# Mutating a nanobody against a PemK/MazF family toxin

The target is a type II toxin-antitoxin system PemK/MazF family toxin from Chloroflexota.

Target sequence: MSPRPWHPQRGEVVLVRFPFLEIGGWVRVKPRPAVVVSGPVIHEQTADVLIAAISSRPTSRPLPTDYQIPYDTPEARAAGLKKTSWVKASNLATVPRAAVARRLGHLTAGGLRTVDDRLRLALGLG

Starting nanobody, numbered sequentially along the chain: QVQLVETGGGLVQPGGSLRLSCTASGFSSNFLVFTWYRQAPGKQRELVAVILTADGKTNYTDSVRGRFTISRDNTKNMVYLQMNSLKPEDTAVYYCNVLFLDSWGQGTQVTVSS

Modelled complex:
Amino acid sequence: MSPRPWHPQRGEVVLVRFPFLEIGGWVRVKPRPAVVVSGPVIHEQTADVLIAAISSRPTSRPLPTDYQIPYDTPEARAAGLKKTSWVKASNLATVPRAAVARRLGHLTAGGLRTVDDRLRLALGLG
Amino acid sequence: QVQLVETGGGLVQPGGSLRLSCTASGFSSNFLVFTWYRQAPGKQRELVAVILTADGKTNYTDSVRGRFTISRDNTKNMVYLQMNSLKPEDTAVYYCNVLFLDSWGQGTQVTVSS
Repeated sequence: MSPRPWHPQRGEVVLVRFPFLEIGGWVRVKPRPAVVVSGPVIHEQTADVLIAAISSRPTSRPLPTDYQIPYDTPEARAAGLKKTSWVKASNLATVPRAAVARRLGHLTAGGLRTVDDRLRLALGLG
Repeated sequence: QVQLVETGGGLVQPGGSLRLSCTASGFSSNFLVFTWYRQAPGKQRELVAVILTADGKTNYTDSVRGRFTISRDNTKNMVYLQMNSLKPEDTAVYYCNVLFLDSWGQGTQVTVSS
């Protein structure tokens, strides 16, 4: 058994490598930021993590489930984000843990509480 | 725990066929990239085929294109390599893997010989 590597933890902001196959080409990778939203049961019993996507692209139709992290705020600095960004609580994915390239930072405790509320809203969980 | 298990290898005559199977447990993601590699004695491991789970797209190295087909069972995280029109040059240990994973299974030996 190899030494234990870094394991993503809930509330961490990470860079995830999303693979795609270019026509006539080899597998390419798009790195994208995301918030780890899975808890220890998933991390201990599978090779996956659950994430909420982070986008830096403004939208004309924001959802009440979006959590904005404005550029150059303490929140953005803690998260390691270099642009105004939105945690998209409605855009959830399961990705392999091996696809997580590195940690960018973490949400503050208040930020994570906000994301929790937005996840409950998005999932209809009160 | 990730486990990679390759099966289905064996001895076959030139022109024959084999179907390799790969079980990769521990994943439930739709963002996996399954790969087959092969390694002949004294040679570097080379990529043979790839399939992306998100959209089902595939690609092959030129030496096997048209003879080998990678496919997947969506319900079981199983990946197959159908190898037709086998040649002695296809003799190798075949490994499956998942992109970014640093560990390997034992592989399965394919020997094409008269």

All structures and effects described here come from computational prediction, not from measurement.

## Gly26→Asn/Phe100→Ala

The binder's Gly26, in CDR1, shares a backbone hydrogen bond with target Ala47, while Phe100, in CDR3, rests against target Arg17, Val29, Ala98 and Ala99. With Gly26→Asn/Phe100→Ala, the modelled interface deteriorates sharply, so the starting design remains the parent sequence. The candidate cannot be placed reliably on the target. Losing the aromatic ring is a plausible cause, though the mutations are not separated.

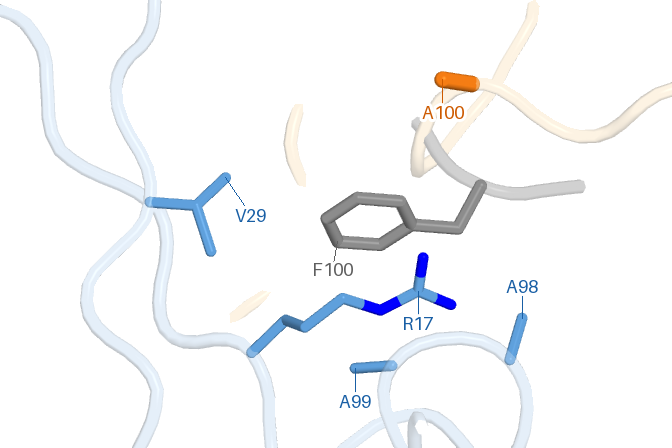
Phe100→Ala overlaid on the parent's pose, with the old side chain gray, the new one orange, and target Arg17, Val29, Ala98 and Ala99 blue. The close-ups each come from a single predicted structure, whose polar contacts are dashed; the description keeps to bonds found in a majority of the models.

## Ser28→Tyr

Ser28→Tyr replaces a CDR1 residue whose side chain and backbone both hydrogen-bond to target Asp48. The predicted effect is positive, and this becomes the parent sequence. Tyr28 keeps the backbone bond and leans on target Thr46, while the binder's Ser29 gains a backbone bond to Asp48. These additions may outweigh the lost serine bond.

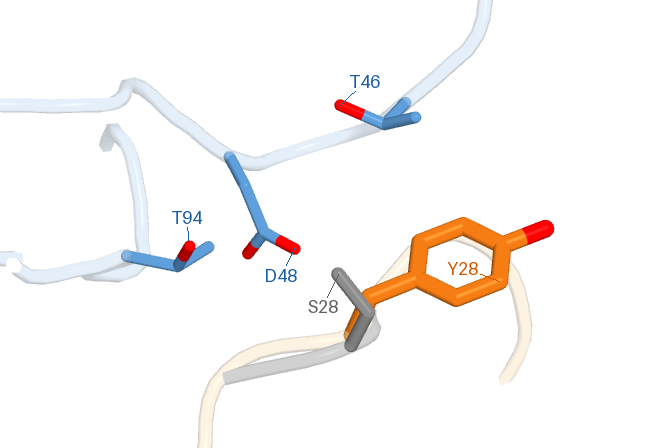
Ser28→Tyr with target Thr46, Asp48 and Thr94.

## Ser29→Asn

Besides its bond to target Asp48, Ser29 in CDR1 touches target Thr94 and Val95 and hydrogen-bonds to the Thr94 backbone. Ser29→Asn gives a poorer predicted binder and is dropped. The asparagine bonds to Asp48 through its side chain and reaches target Pro96, but the earlier hydrogen bonds disappear. A small residue may let the backbones sit more favorably.

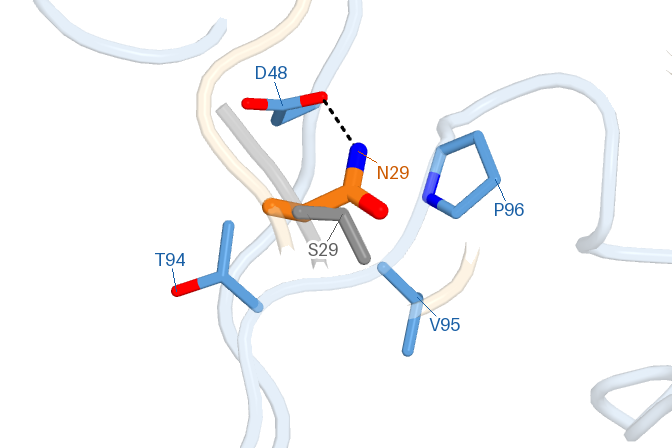
Ser29→Asn among target Asp48, Thr94, Val95 and Pro96.

## Asn30→Lys

Asn30→Lys puts a positive charge at a CDR1 position that only grazes target Thr94. The modelled interface is essentially unchanged, and the parent sequence stays. Lysine is just as peripheral and apparently finds no partner for its charge, although the binder's Ser29 now touches target Pro96.

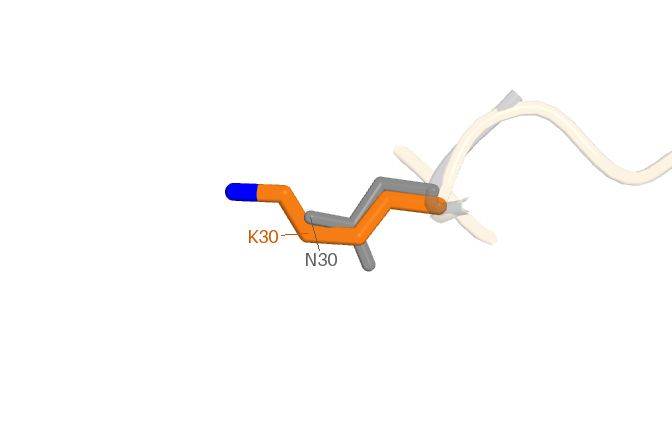
Asn30→Lys, with no target residue near enough to draw.

## Lys57→Asn

In CDR2, Lys57→Asn shortens a side chain lying against target Leu21 and removes its charge. The predicted effect is neutral, so Lys57 is retained. Asparagine touches the same leucine, suggesting that this contact needs neither the charge nor the length.

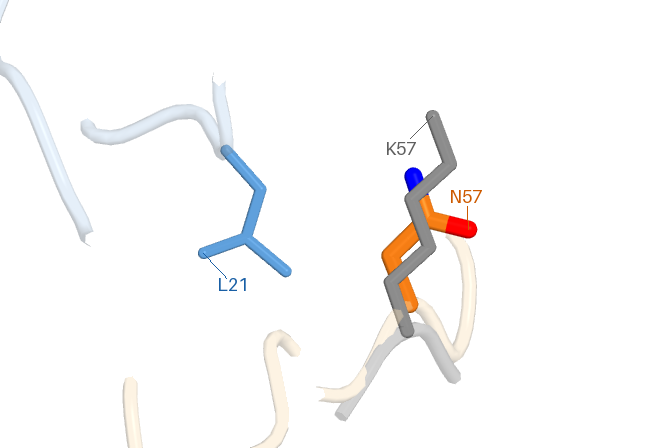
Lys57→Asn beside target Leu21.

## Tyr28→Ser/Leu52→Ile

Tyr28→Ser/Leu52→Ile removes the ring from target Thr46 and reshapes a CDR2 side chain that meets target Phe20 and Leu21. This candidate is a poorer predicted binder and is set aside. Ile52 keeps the same partners, and Ser28 regains its side-chain bond to target Asp48, but the binder's Ser29 loses its backbone bond there. Undoing the earlier gain could explain the decline without any cost from isoleucine.

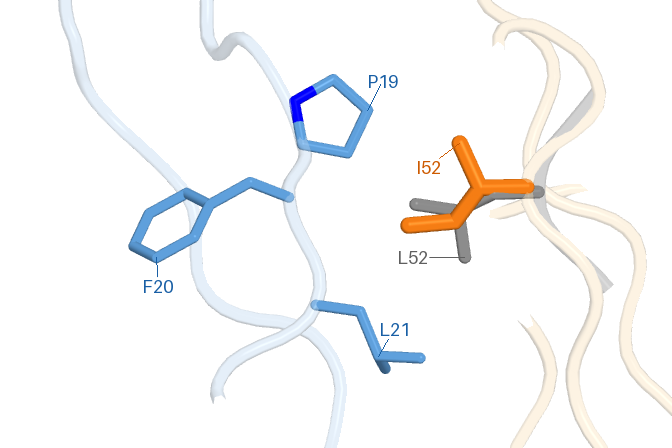
Leu52→Ile with target Pro19, Phe20 and Leu21.

## Tyr28→Ser/Leu99→Asn

Tyr28→Ser/Leu99→Asn again takes the ring off target Thr46, and also alters a CDR3 leucine that brushes target Pro19 and Val27. The predicted effect is strongly negative, and the parent sequence stands. No dependable binding arrangement emerges. A polar amide may be unwelcome beside that nonpolar patch, adding to the cost of the reversion.

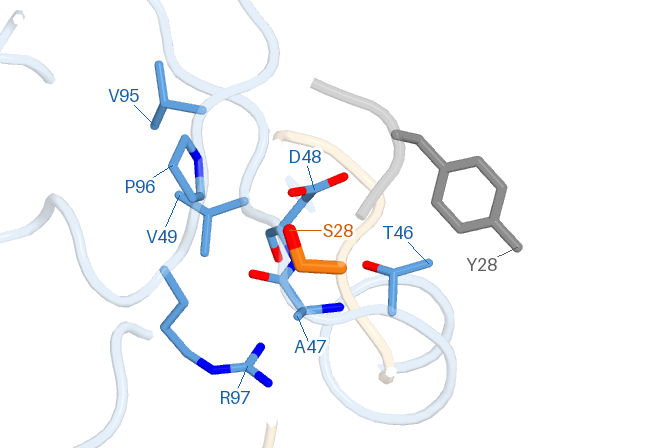
Tyr28→Ser overlaid on the parent's pose, near target Thr46, Ala47, Asp48 and Pro96.

## Phe27→Lys

Phe27→Lys exchanges a CDR1 ring resting on target Ala47 and Pro96 for a flexible, charged chain. The modelled interface improves, and the mutation is carried forward. Lys27 lies along target Thr46 and hydrogen-bonds to the backbone of target Glu44. Carbonyls at the end of a helix suit a positive charge, which may offset the nearness of target Arg97.

The loop's bonds also rearrange. The binder's Gly26 loses its bond to target Ala47, Tyr28 loses its bond to target Asp48, and the Ser29 side chain switches from target Thr94 to Asp48.

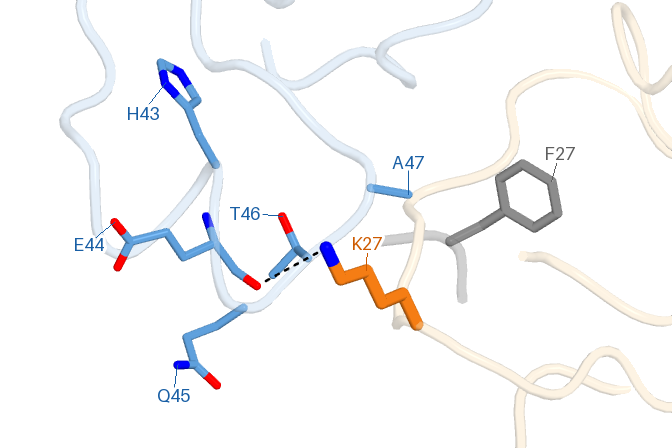
Phe27→Lys, with the old binder overlaid on the new pose, beside target His43 through Ala47.

## Tyr28→Ser/Asn30→Ser

In the rearranged CDR1, Tyr28 shares a backbone bond with target Ala47, and Asn30 hydrogen-bonds to target Asp48 and Thr94. Tyr28→Ser/Asn30→Ser yields a better predicted binder, which becomes the parent sequence. Ser28 bonds to Asp48, and Ser30 settles against target Thr94 and Val95. Small hydroxyl side chains plausibly fit well around the carboxylate. Neither mutation can be credited alone, but the preference at position 28 may depend on its neighbors.

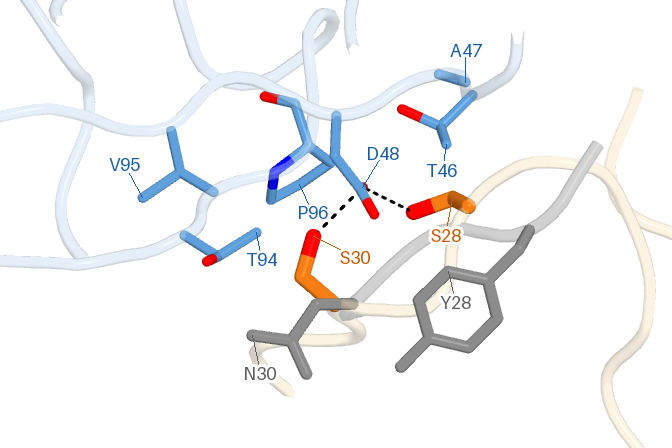
Tyr28→Ser/Asn30→Ser with target Ala47, Asp48, Thr94 and Val95.

## Thr58→Ser/Phe100→Trp

Thr58→Ser/Phe100→Trp trims a CDR2 residue that hardly reaches target Leu21 and enlarges the ring facing target Arg17, Val29, Ala98 and Ala99. The modelled interface holds about level, and neither mutation is adopted. Ser58 stays marginal, Trp100 keeps those partners except Val29, and the binder's Val50 picks up target Val27. The site seems to tolerate another aromatic residue.

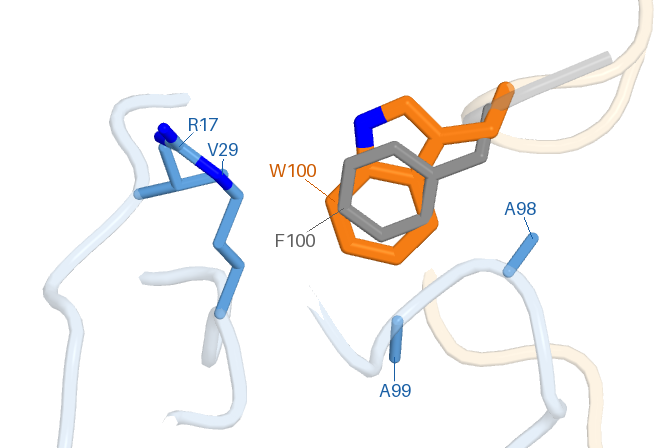
Phe100→Trp against target Arg17, Val29, Ala98 and Ala99.

## Ser30→Arg/Leu32→Asn

Within CDR1, Ser30 touches target Thr94 and Val95, and Leu32 contacts target Pro19 and Pro96. Ser30→Arg/Leu32→Asn makes a far poorer predicted binder and is discarded. The complex is too uncertain for contacts to be read. Arginine might crowd the loop, asparagine might suit the nonpolar prolines badly, or both.

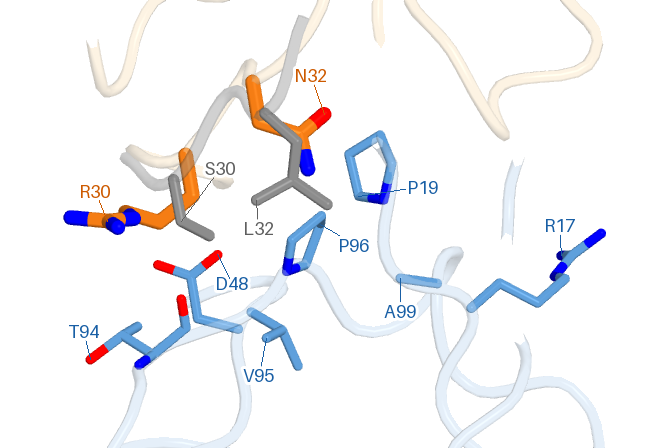
Ser30→Arg/Leu32→Asn near target Pro19, Asp48, Thr94, Val95 and Pro96.

## Phe100→Ile

Phe100→Ile offers a branched aliphatic side chain to the ring's partners, target Arg17, Val29, Ala98 and Ala99. The modelled interface deteriorates severely, so phenylalanine stays. This mutation alone leaves the binder without a reliable placement. Hydrophobicity is evidently not enough: the reach and flat face of a ring probably matter, perhaps for lying against the arginine.

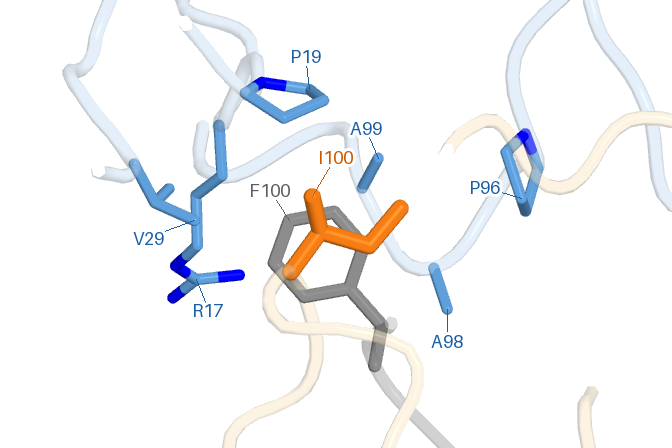
Phe100→Ile with target Arg17, Val29, Ala98 and Ala99.

## Leu32→Thr/Phe100→Thr

Leu32→Thr/Phe100→Thr puts small polar residues where leucine meets target Pro19 and Pro96 and phenylalanine meets the patch around target Arg17. The predicted effect is heavily negative, and the candidate is rejected. No trustworthy complex results. Lost nonpolar packing is a likely cause, consistent with the other removals of the ring, though the share due to position 32 is unknown.

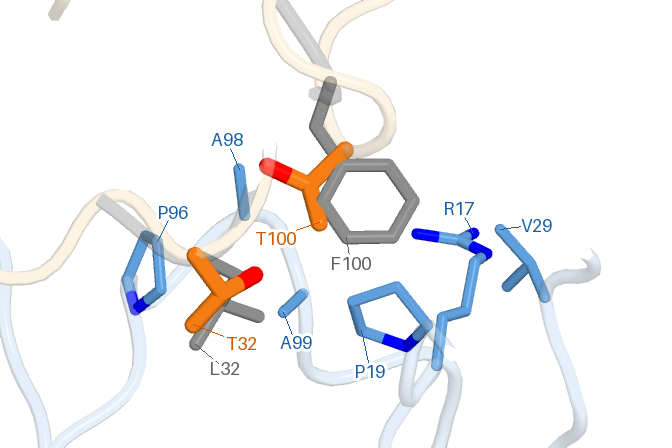
Leu32→Thr/Phe100→Thr among target Arg17, Pro19, Val29, Pro96 and Ala99.

## Ser28→Trp

Ser28→Trp substitutes a large ring for the CDR1 hydroxyl bonded to target Asp48. The result is a poorer predicted binder, and Ser28 remains. Trp28 covers target Thr46 and takes over a backbone bond to target Ala47 that Lys27 holds in the parent, while the binder's Ser29 loses its backbone bond to Asp48. Tyrosine, with Phe27 as its neighbor, brings that Ser29 bond into being, so a ring's value here may depend on how the whole loop settles.

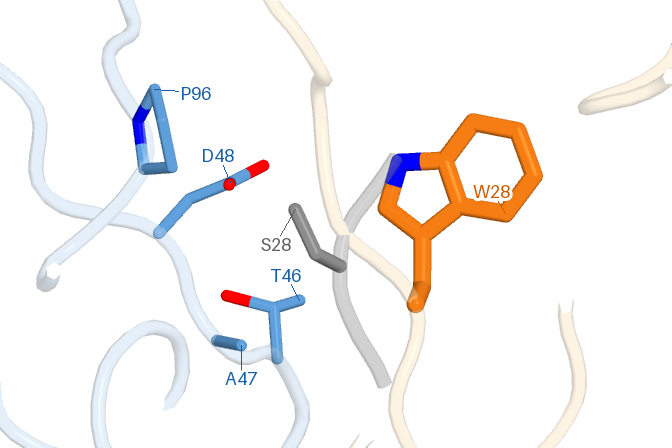
Ser28→Trp beside target Thr46, Ala47, Asp48 and Pro96.

## Leu32→Met/Leu101→Val

Leu32→Met/Leu101→Val changes the CDR1 residue touching target Pro19 and Pro96, along with a CDR3 residue that has no consistent target contact. The modelled interface improves, and both mutations enter the parent sequence. Met32 keeps the prolines and adds target Phe18, the binder's Ser28 gains target Ala47, and Val101 still lacks a steady partner. Flexible methionine may fit this nonpolar surface more closely, although an indirect contribution from valine cannot be excluded.

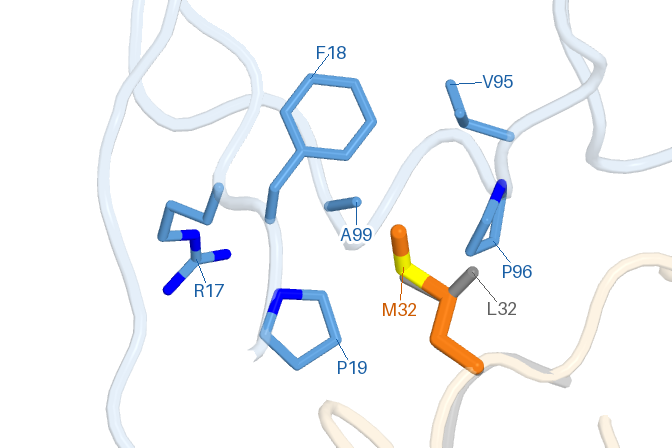
Leu32→Met with target Phe18, Pro19, Val95 and Pro96.

## Met32→Phe/Asn59→Met

Met32 sits against target Phe18, Pro19 and Pro96. In CDR2, Asn59 touches target Leu21 and Trp26 and hydrogen-bonds to the backbone of target Gly25. For Met32→Phe/Asn59→Met the predicted effect is strongly negative, leaving the parent sequence in place. Phe32 adds target Val95 and Ala99, but Met59 lacks the hydrogen bond, and both it and the binder's Val50 lose Trp26. Either those losses or crowding by the rigid ring could be responsible.

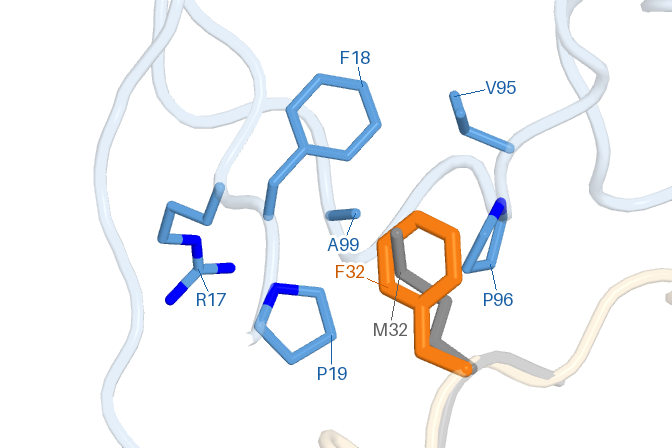
Met32→Phe among target Phe18, Pro19, Val95, Pro96 and Ala99.

## Lys57→Trp

Lys57→Trp adds bulk at a CDR2 position that now only skims target Leu21. The modelled interface deteriorates greatly, and lysine is kept. Trp57 presses on Leu21, but the binder's Asn59 loses that contact. In CDR1, Ser28 leaves target Ala47 and Ser30 loses a hydrogen bond to target Asp48. Since the smaller asparagine is tolerated in an earlier parent, the bulk may be shifting how the binder sits.

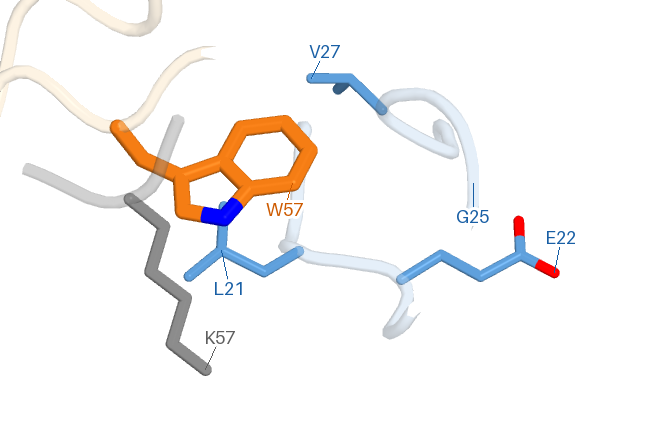
Lys57→Trp near target Leu21, Glu22, Gly25 and Val27.

## Ser29→Trp/Leu99→Phe

Ser29→Trp/Leu99→Phe enlarges a CDR1 serine bonded to target Asp48 through side chain and backbone, and a CDR3 leucine now resting on target Pro19. The candidate is a much poorer predicted binder and is not kept. Trp29 reaches target Thr46 but retains only the backbone bond. Phe99 adds target Val27 and Val29, while the binder's Asn59 loses target Leu21 and Trp26. The new packing probably fails to repay what it disrupts, with neither mutation singled out.

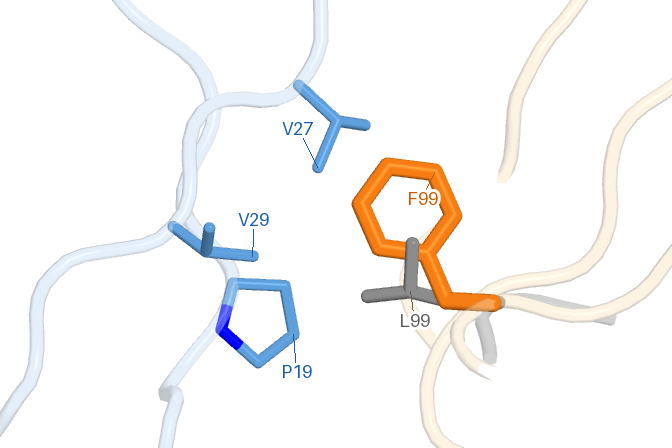
Leu99→Phe against target Pro19, Val27 and Val29.

## The resulting design

The best design carries Phe27→Lys/Asn30→Ser/Leu32→Met/Leu101→Val, with position 28 back at its original serine. It is a far better predicted binder than the starting nanobody, and its interface is modelled with confidence.

Final sequence: QVQLVETGGGLVQPGGSLRLSCTASGKSSSFMVFTWYRQAPGKQRELVAVILTADGKTNYTDSVRGRFTISRDNTKNMVYLQMNSLKPEDTAVYYCNVLFVDSWGQGTQVTVSS

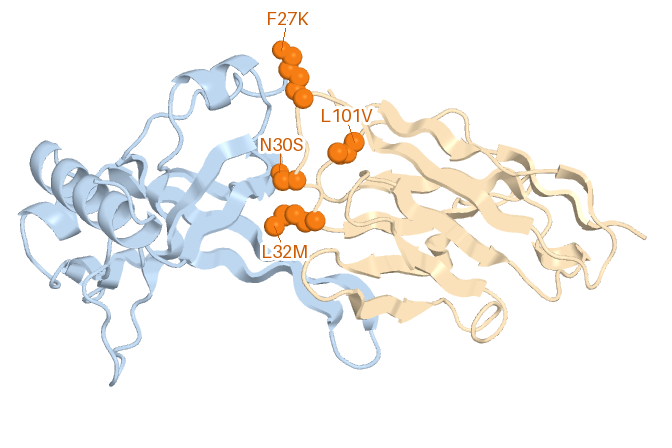
The final complex, with the target pale blue, the binder pale orange and side chains that differ from the start as orange spheres.

## What this target wants from a binder

The predictions favor small hydrogen-bonding side chains around target Asp48, supplied by binder serines 28, 29 and 30. Beside them, lysine is preferred to phenylalanine at position 27, and it ends up along target Thr46 and Ala47. A ring at position 28 helps only in the earlier loop containing Phe27.

Elsewhere they favor well-fitted nonpolar packing. Binder position 100 calls for an aromatic ring against target Arg17, Ala98 and Ala99. Methionine at 32, tested together with Val101, suits target Phe18, Pro19 and Pro96, and the binder's Leu99 also meets Pro19. The binder's Val33, Leu47, Val50 and Leu52, never mutated alone, cover target Pro19, Phe20, Leu21, Trp26 and Val27, while its Asn59 bonds to the backbone of target Gly25.

The predictions argue against a nonaromatic residue at binder position 100, asparagine at 29, and tryptophan at 28 or 57. Less certainly, because the evidence comes from paired mutations, they disfavor polar residues at 32 or 99 and the loss of Asn59. Extra contacts from a bulky side chain do not by themselves make a better predicted binder, particularly when existing hydrogen bonds and packing are lost.